The target is a hemerythrin-like domain-containing protein from Salinimicrobium. Its site is a helical surface with exposed leucines and a tryptophan, bordered by charged residues and by loops near both ends of the chain.

Target sequence: MTKPIVRHEALKPLSRDHHHGLLLCWKIREGIKKQVSPARIKNYTDYFFTSQLRPHFRFEEREIFPLLGSYHSMKERAVNEHRRLEFLFKEEASVEIFTAIETELNRHIRFEERELFQELQKTASKEALQNITNKEEEVRTPDPEDWDDKFWLKEES

The starting design is an 88-residue minibinder: SKEALRELAKEAKYILIDYVLDLYDDDGEGIEKTDLYQLSDYLPNASSKFLKKVAKKIKELKKSDDREEQKKIIKEIVKIYKKEKKKQ

Folding the sequences together gives this model.
């Protein structure tokens, strides 16, 4: 197939956030498949959005996207997708909303990893990339695995 | 040490999900995406017995920069995982 995605060290923490996002998408699919009540799924997506995803979006908008330039089309797309996802996470619990979150978050992460981050690595200076590392130390997030109601796992009968 | 095995499991989790990202246009022959998600979710809380069985393979995977080599190693780890789950 192709060679593995090459990532600058400064972007690896952001990619790890994206890995947790992809796991969220899988957890949502499992909840829908198992017909878990929407309220249980919503409790986790609220937790994940507030503790992980919203701070991640704000960091990207403040520290990452400006490095692409003020009128870059990838920046416009990423910000639009952030606003769309924020809307979805705030909506009432429903299978329709969860399906949209799963699909759209997956697509958004793939866009950032395969296209946006690759462009950034080609164009950003060494100083800009080092500054990302320094700024990443300011972000504090709970462990997404620290959650009691693991509805995506098989329940004991 | 238990701490070393836990760090290795965290690294393996990220490598597996990163491999899923590369499967966007790949046929994924022999590797199901859901198997990779299940394994990735399991690894942080995996038994020491399981981690000891796969530790060498995870270290080889971590050092690999060849996609076909990575695929072979991942298939082996998934096979071990599925065998362990069947015994339970």
């Amino acid at each position: 197939m192709t060679k593995p995605i090459v990532r600058h060290e400064a972007l690896k923490p952001l990619s790890r956030d994206h890995h947790h996002g992809l796991l969220l998408c899988w957890k949502i699919r499992e909840g829908i498949k198992k017909q878990v009540s929407p309220a249980r799924i919503k409790n986790y997506t609220d937790y994940f959005f507030t503790s992980q995803l919203r701070p991640h979006f704000r960091f990207e908008e403040r520290e990452i996207f400006p490095l692409l330039g003020s009128y870059h089309s990838m920046k416009e797309r990423a910000v639009n997708e952030h606003r769309r996802l924020e809307f979805l996470f705030k909506e009432e619990a429903s299978v329709e909303i969860f399906t949209a979150i799963e699909t759209e978050l997956n697509r958004h992460i793939r866009f950032e990893e395969r296209e946006l981050f690759q462009e950034l690595q080609k164009t950003a200076s060494k100083e800009a990339l080092q500054n990302i590392t320094n700024k990443e130390e300011e972000v504090r997030t709970p462990d997404p695995e620290d959650w009691d109601d693991k509805f995506w796992l098989k329940e004991e009968s | 040490s238990k701490e070393a095995l836990r760090e290795l499991a965290k690294e393996a989790k990220y490598i597996l999900i990163d491999y899923v990202l590369d499967l966007y246009d790949d046929d994924g022959e022999g590797i199901e995406k859901t198997d990779l998600y299940q394994l990735s979710d399991y690894l942080p809380n995996a038994s020491s017995k399981f981690l000891k069985k796969v530790a060498k393979k995870i270290k080889e995977l971590k050092k690999s920069d060849d996609r076909e080599e990575q695929k072979k190693i991942i298939k082996e780890i998934v096979k071990i995982y599925k065998k362990e789950k069947k015994k339970q």

From binder helix 1, Ile17 and Leu21 lie against the area around target Leu22, while Lys13 and Asp18 form salt bridges to target Glu145 and Arg7, respectively. Binder helix 2 covers target Trp26.

All structures here, and all verdicts on whether binding improves, worsens or holds steady, come from computation rather than measurement. Each mutant is made from the parent, the best binder so far.

## Mutant 1

What do Y14L, V20I and L21F do together in helix 1? They are predicted to diminish binding greatly. In the parent, Tyr14 rests on target Arg16 and His19, the Val20 backbone hydrogen-bonds to target Arg110, and Leu21 sits among target Leu22, Arg110 and Glu113. The mutant cannot be placed reliably on the target, so its contacts offer no explanation.

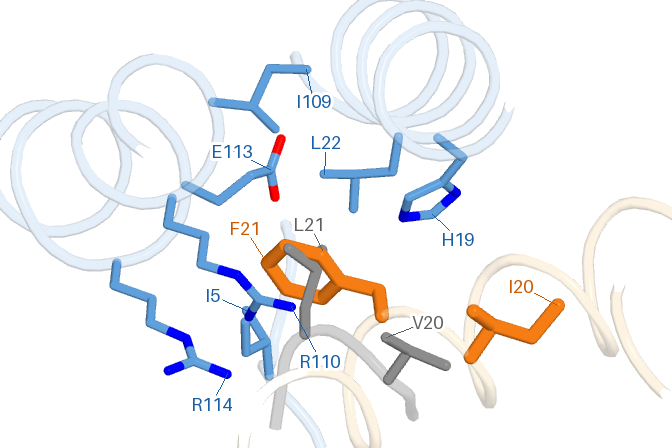
L21F and V20I near target Leu22 and Arg110, with old side chains gray, new ones orange and target residues blue. Here and below, any dashes link polar atoms that lie close in one sampled model; the text goes by what most predictions agree on, which may be fewer bonds.

## Mutant 2

How does the binder fare with K13R, D18M and Y24F? Predicted binding is far weaker. The parent's Lys13 and Asp18 pair with target Glu145 and Arg7, and its loop residue Tyr24 leans on target Arg110 and Arg114. Only D18M removes a charge, making it a suspect, but no dependable structure of the complex emerges to check this.

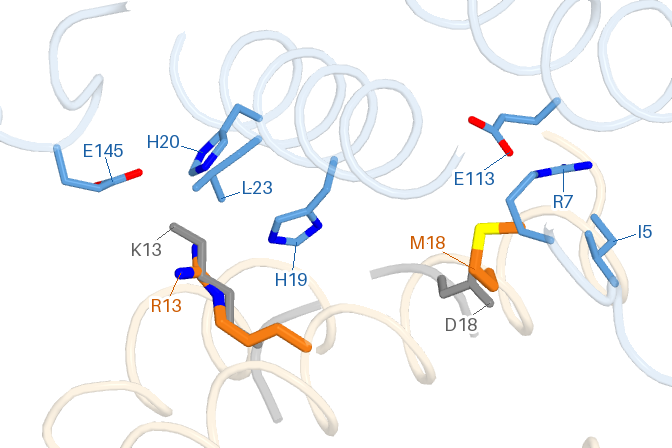
K13R and D18M, with target Arg7, His19 and Glu145.

## Mutant 3

What follows from D18M, L21N and E32V? Predicted affinity falls steeply, and the binder's position becomes uncertain. Its loop residue Glu32 has no lasting target contact in the parent. The likelier causes are in helix 1, which gives up both the charge facing target Arg7 and a hydrophobic side chain beside target Leu22.

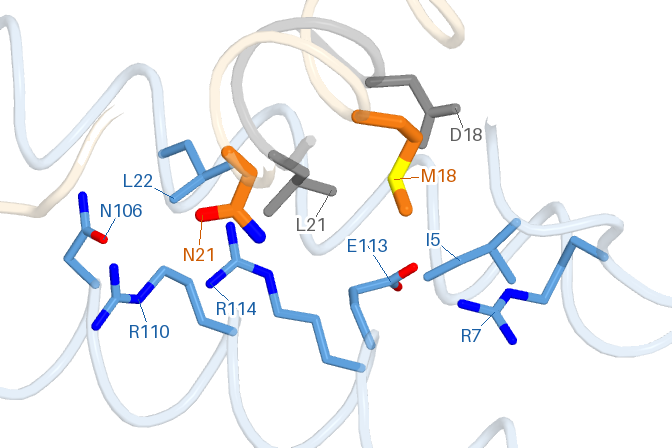
L21N and D18M, with target Arg7, Leu22 and Arg110.

## Mutant 4

Do D22N and L23K, where helix 1 turns into a loop, help or hurt? The pair is predicted to be deleterious. The old residues only graze the target, whereas Asn22 meets target Ile5 and Lys23 meets target Pro4. Although other contacts also appear, binder Asp18 loses its bridge to target Arg7, and binder Val20 and Arg67 lose contacts too. These losses may outweigh the gains.

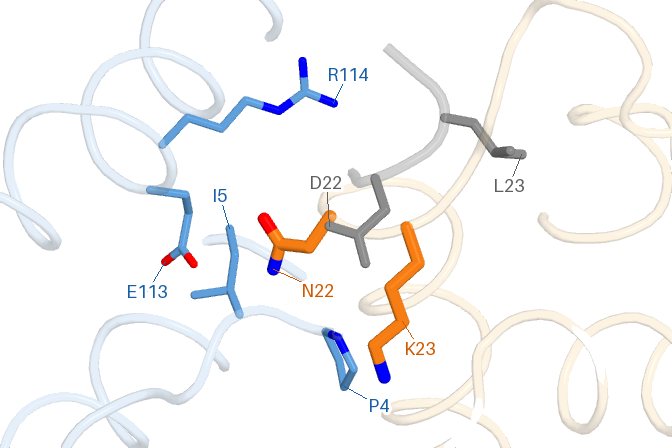
D22N and L23K beside target Pro4, Ile5 and Arg114.

## Mutant 5

What happens when V20A, L21S and D22E alter consecutive helix 1 positions? This mutant is predicted to bind much worse. Binder Glu22 gains a salt bridge to target Arg114, but Ala20 loses the backbone bond to target Arg110. Binder Ser21 keeps its own bond to that arginine but none of leucine's packing, and the bridges from binder Lys13 and Asp18 vanish. Serine may be too small and polar to seat the helix.

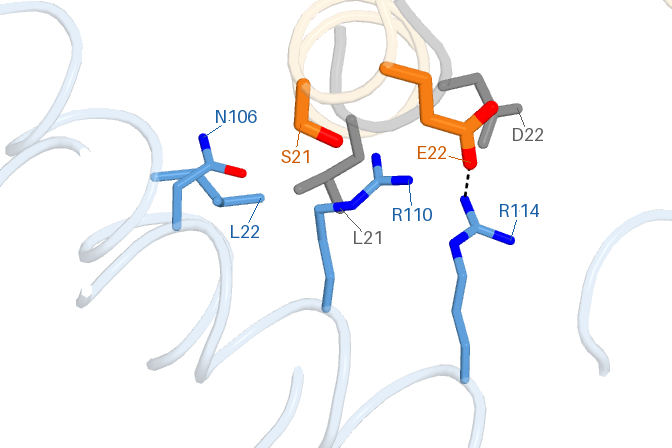
L21S and D22E near target Leu22, Arg110 and Arg114, with the old binder overlaid on the new pose.

## Mutant 6

How do D18N, V20P and Y37F affect the design? They are predicted to be strongly deleterious, and no trustworthy bound arrangement results. Binder Asn18 lacks the charge that pairs with target Arg7, while Phe37 drops the hydroxyl from a helix 2 ring that lies on target Leu22 and Trp26. Proline may also distort helix 1, but these effects cannot be separated.

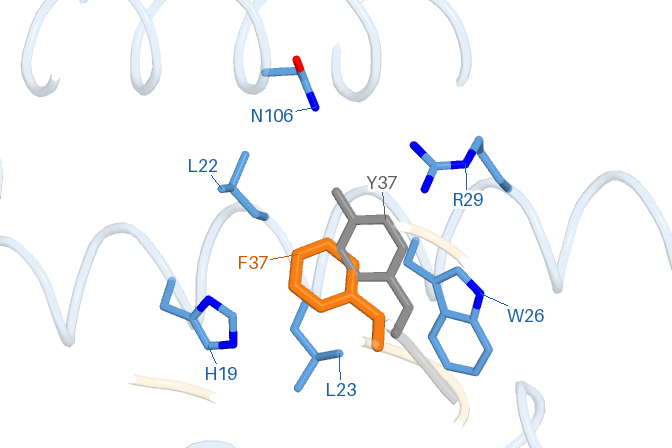
Y37F among target Leu22, Leu23 and Trp26.

## Mutant 7

What is the effect of K13R, D18Q and L21R? Predicted affinity drops sharply. Where this binder would sit is unresolved, so chemistry is the only guide. Its Gln18 offers no charge to target Arg7, and its Arg21 replaces a packed leucine with a positive group that target Arg110 and Arg114 could repel.

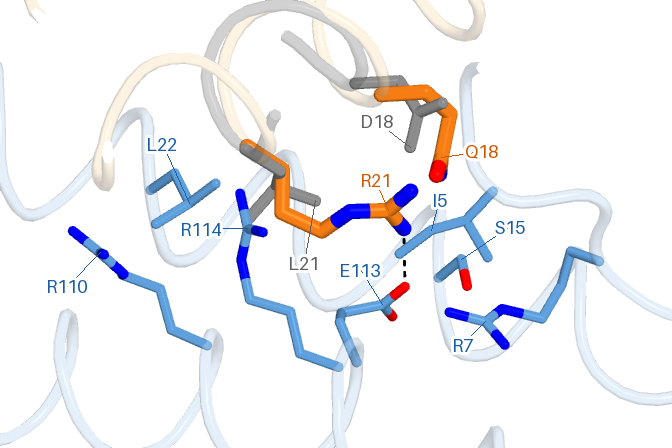
L21R and D18Q, with target Arg7, Arg110 and Arg114.

## Mutant 8

What does T34E do alone in helix 2? It is predicted to boost binding, and this mutant becomes the parent. Binder Thr34 hardly reaches target Trp26 and Glu30, whereas the longer Glu34 lies against the tryptophan and hydrogen-bonds to it. That gain apparently outweighs having the like charge of target Glu30 nearby.

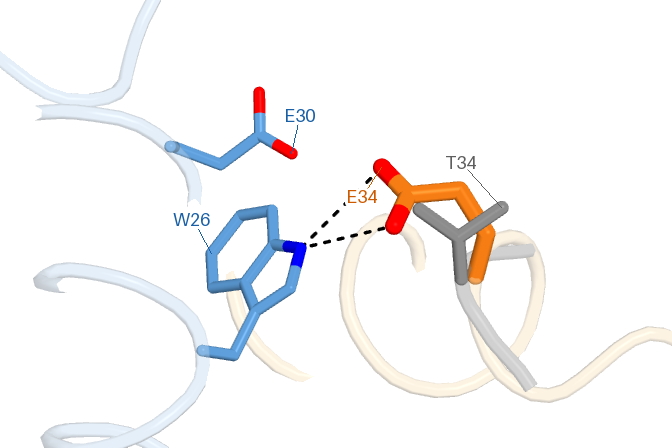
T34E beside target Trp26 and Glu30.

## Mutant 9

What if the reversal E34T is combined with Y37F? Predicted binding is weaker, so the parent keeps Glu34 and Tyr37. Binder Thr34 still hydrogen-bonds to target Trp26 but no longer rests against it. Binder Phe37 retains target Leu22 and Trp26 and adds Leu23. Undoing a favorable mutation could explain the decline, leaving the effect of Y37F itself unknown.

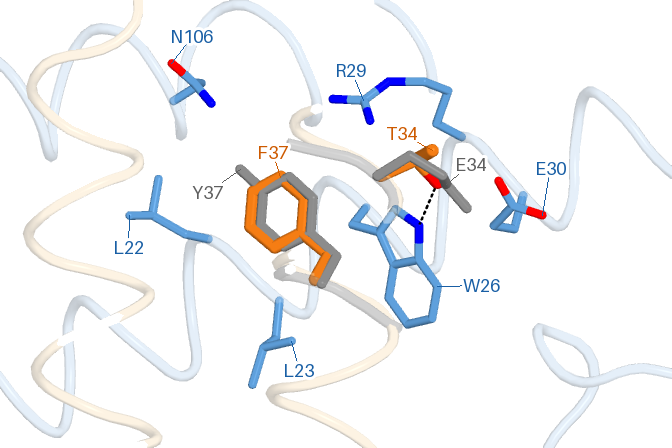
Y37F and E34T, with target Leu22, Leu23, Trp26 and Glu30.

## Mutant 10

How does D18M behave by itself? It is predicted to diminish binding severely. In this parent, Asp18 bridges to target Arg7 and hydrogen-bonds to target His19. Methionine trades both for contact with target Ile5, and binder Ile17 slips off target Leu22 and Leu23. The aspartate's polar bonds may therefore help align the neighboring hydrophobic contacts.

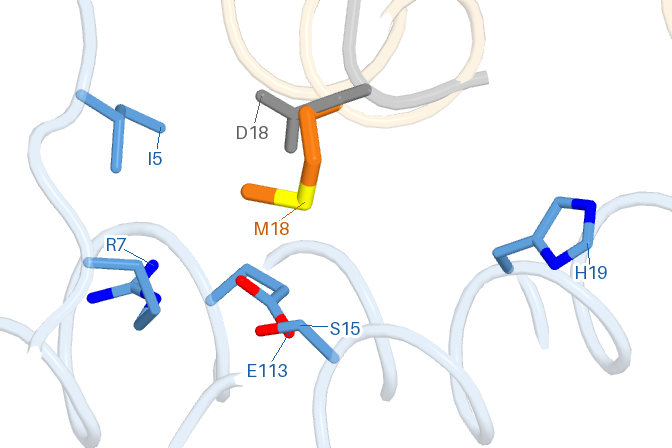
D18M among target Ile5, Arg7 and His19.

## Mutant 11

What comes of the loop mutations N45R and D66S, together with E68S in helix 4? Predicted affinity rises, and all three pass into the parent. Binder Arg45 reaches target Leu153, which Asn45 does not, plausibly because arginine is longer. Neither serine holds a steady contact, and the acids they replace scarcely engage the target. Binder Glu34 and Arg67 lose some packing. The benefit could come from the new contact or the more positive overall charge.

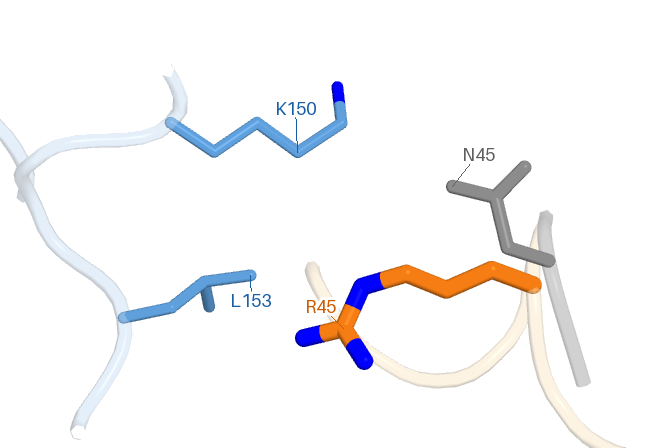
N45R near target Lys150 and Leu153.

## Mutant 12

What does D18M do in this new parent? The mutant is predicted to bind worse. Binder Met18 again settles on target Ile5 in place of the bonds to target Arg7 and His19, and binder Ile17 loses target Leu23. New contacts, such as binder Lys13 on target His19, do not appear to compensate.

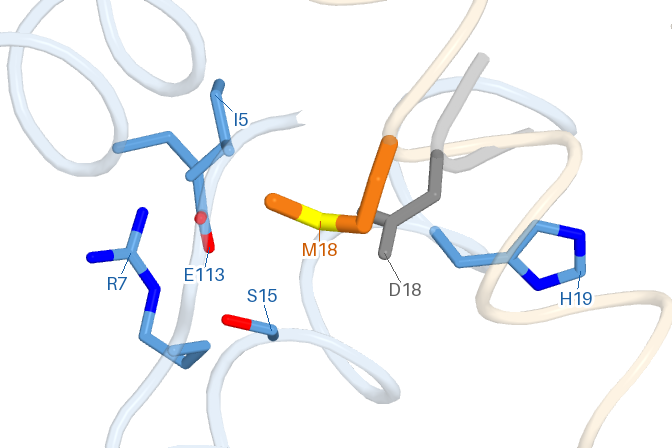
D18M, with target Ile5, Arg7, Ser15 and His19.

## Mutant 13

Where do Y14F, L21F and R45K lead? Predicted binding is much weaker. Binder Phe14 touches more of the target but lacks tyrosine's hydrogen bond to target His20. Binder Phe21 shifts from target Ile5 toward Ile109 and Arg110, while binder Lys45 lets go of target Leu153. The salt bridge from binder Lys13 also breaks. Broader aromatic contact seems a poor exchange for these interactions, though no single mutation can be blamed.

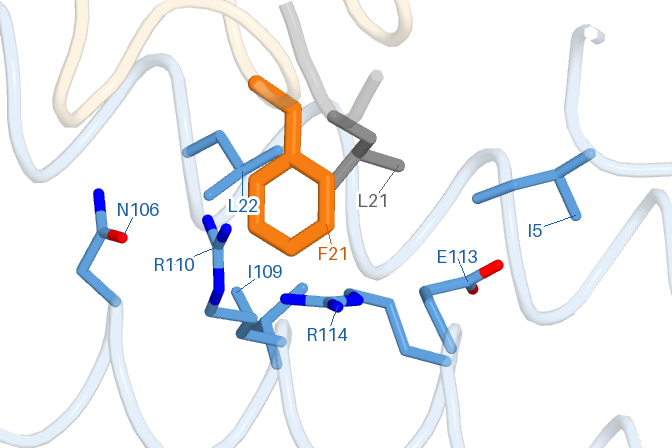
L21F among target Ile5, Leu22, Ile109 and Arg110.

## Mutant 14

How does D18M fare alongside the loop mutation P44L? Predicted affinity falls. Binder Leu44 touches target Glu145, where proline makes no steady contact, but binder Lys13 loses its bridge to that glutamate. Binder Met18 once more exchanges target Arg7 and His19 for Ile5, which may be enough to explain the result.

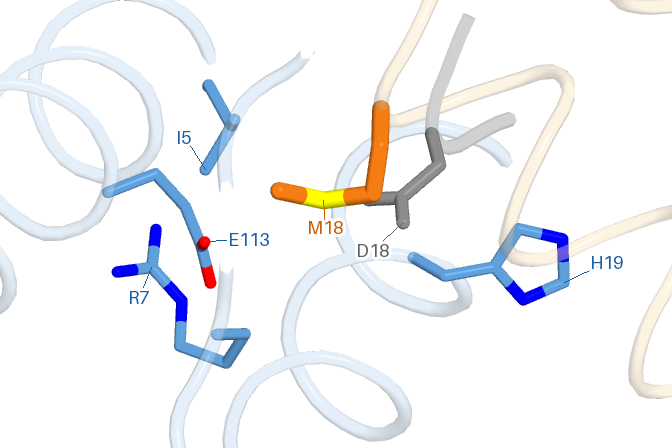
D18M near target Ile5, Arg7 and His19.

## Mutant 15

What happens with L21N in helix 1 and R67Y in helix 4? The combination is predicted to be highly deleterious. Where binder Arg67 touches only target Pro4, tyrosine extends along Thr2 to Pro4 and bonds to the target's Ile5 backbone. However, binder Asn21 loses leucine's contacts with target Ile5 and Leu22, and binder Asp18 parts from target Arg7. A polar residue in a hydrophobic spot is the likely problem.

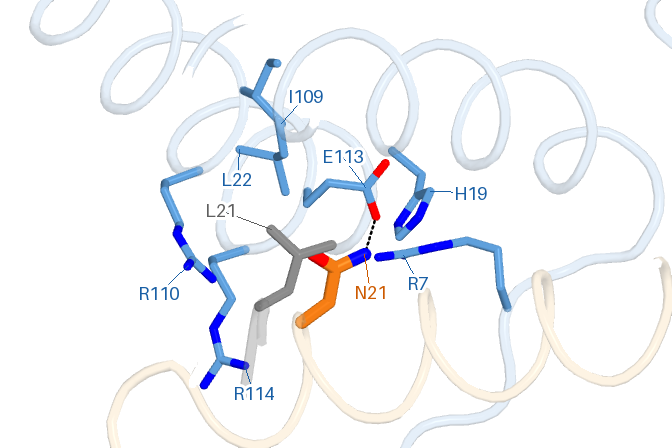
L21N, with target Leu22, Glu113 and Arg114.

## Mutant 16

What happens with V20A in helix 1 and R67Y in helix 4? The pair is predicted to be beneficial and is carried forward. Binder Val20 only brushes target Arg110, so alanine gives up little. Binder Tyr67 spreads from target Pro4 back to Met1 and hydrogen-bonds to target Arg114. Binder Glu34 gains a bridge to target Arg29, although Lys13 loses its bridge to target Glu145. The contacts point toward the tyrosine, but neither mutation is tested alone.

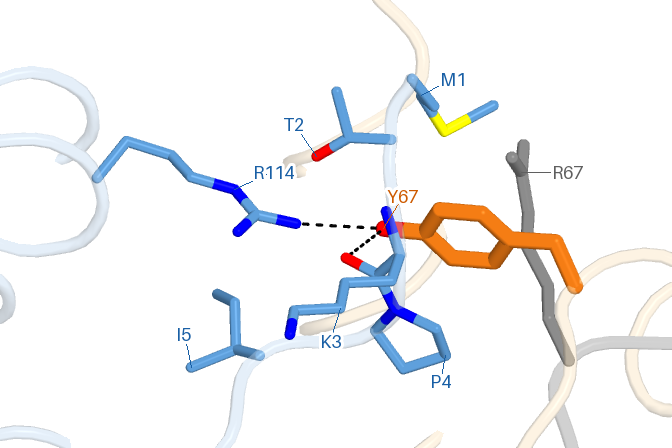
R67Y beside target Met1, Thr2, Lys3, Pro4 and Arg114.

## Mutant 17

How do E7A and D18M change this parent? The mutant is predicted to bind far worse and is set aside. Position 7 in binder helix 1 has no stable target contact before or after. Binder Met18 lies against target Ile5 and His19 without aspartate's polar bonds, and binder Tyr67 loses target Met1 and Arg114. Given its results alone, D18M is the probable cause.

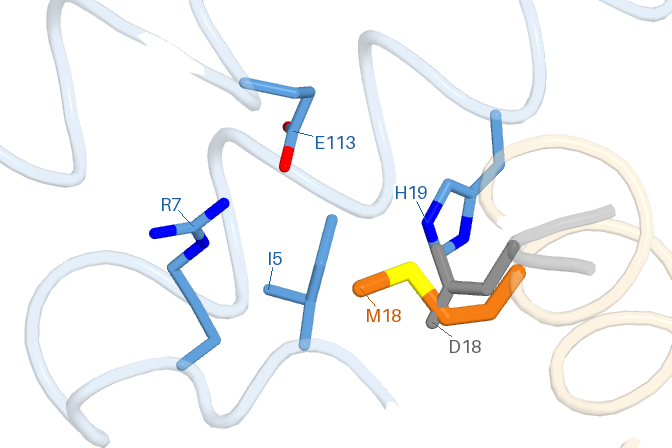
D18M, with target Ile5, Arg7, His19 and Glu113.

## The final design

The best design is mutant 16, which carries V20A, T34E, N45R, D66S, R67Y and E68S. It is predicted to bind far better than the starting design, with a confidently modelled interface.

Final sequence: SKEALRELAKEAKYILIDYALDLYDDDGEGIEKEDLYQLSDYLPRASSKFLKKVAKKIKELKKSDSYSEQKKIIKEIVKIYKKEKKKQ

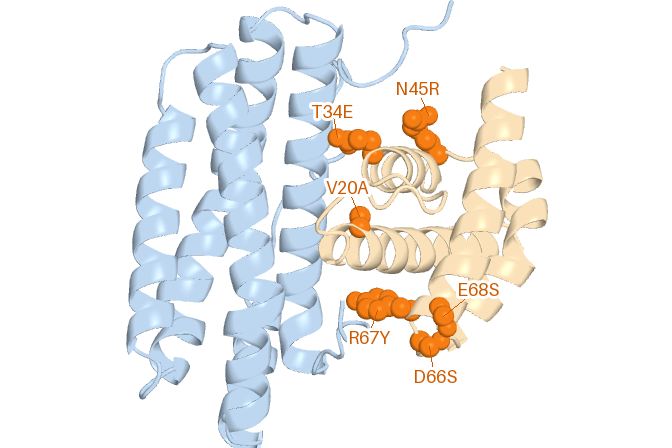
The final complex, with the target pale blue, the binder pale orange and side chains that differ from the start as orange spheres.

## What the target wants

The predictions favor a hydrophobic center held by polar bonds. Binder Ile17, Leu21 and Tyr37 cover the area around target Leu22, while binder Asp18 engages target Arg7 and His19. The evidence for aspartate is direct, since methionine alone lowers predicted affinity in two parents. The evidence for leucine at binder position 21 is consistent but indirect, as it is only ever replaced alongside other mutations.

Around this center, the predictions favor side chains with reach. Binder Glu34, beneficial alone, first meets target Trp26 and finally pairs with target Arg29, while binder Tyr37, Gln38 and Asp41 cover the tryptophan. Binder Arg45 on target Leu153 and binder Tyr67 along the target's N-terminus are each favored as part of a combination. A small alanine suffices at binder position 20.

The changes to avoid, by these predictions, are removing the binder's negative charge at position 18 and placing a polar, charged or aromatic side chain at 21. New contacts at the edge do not rescue any mutant that replaces either residue.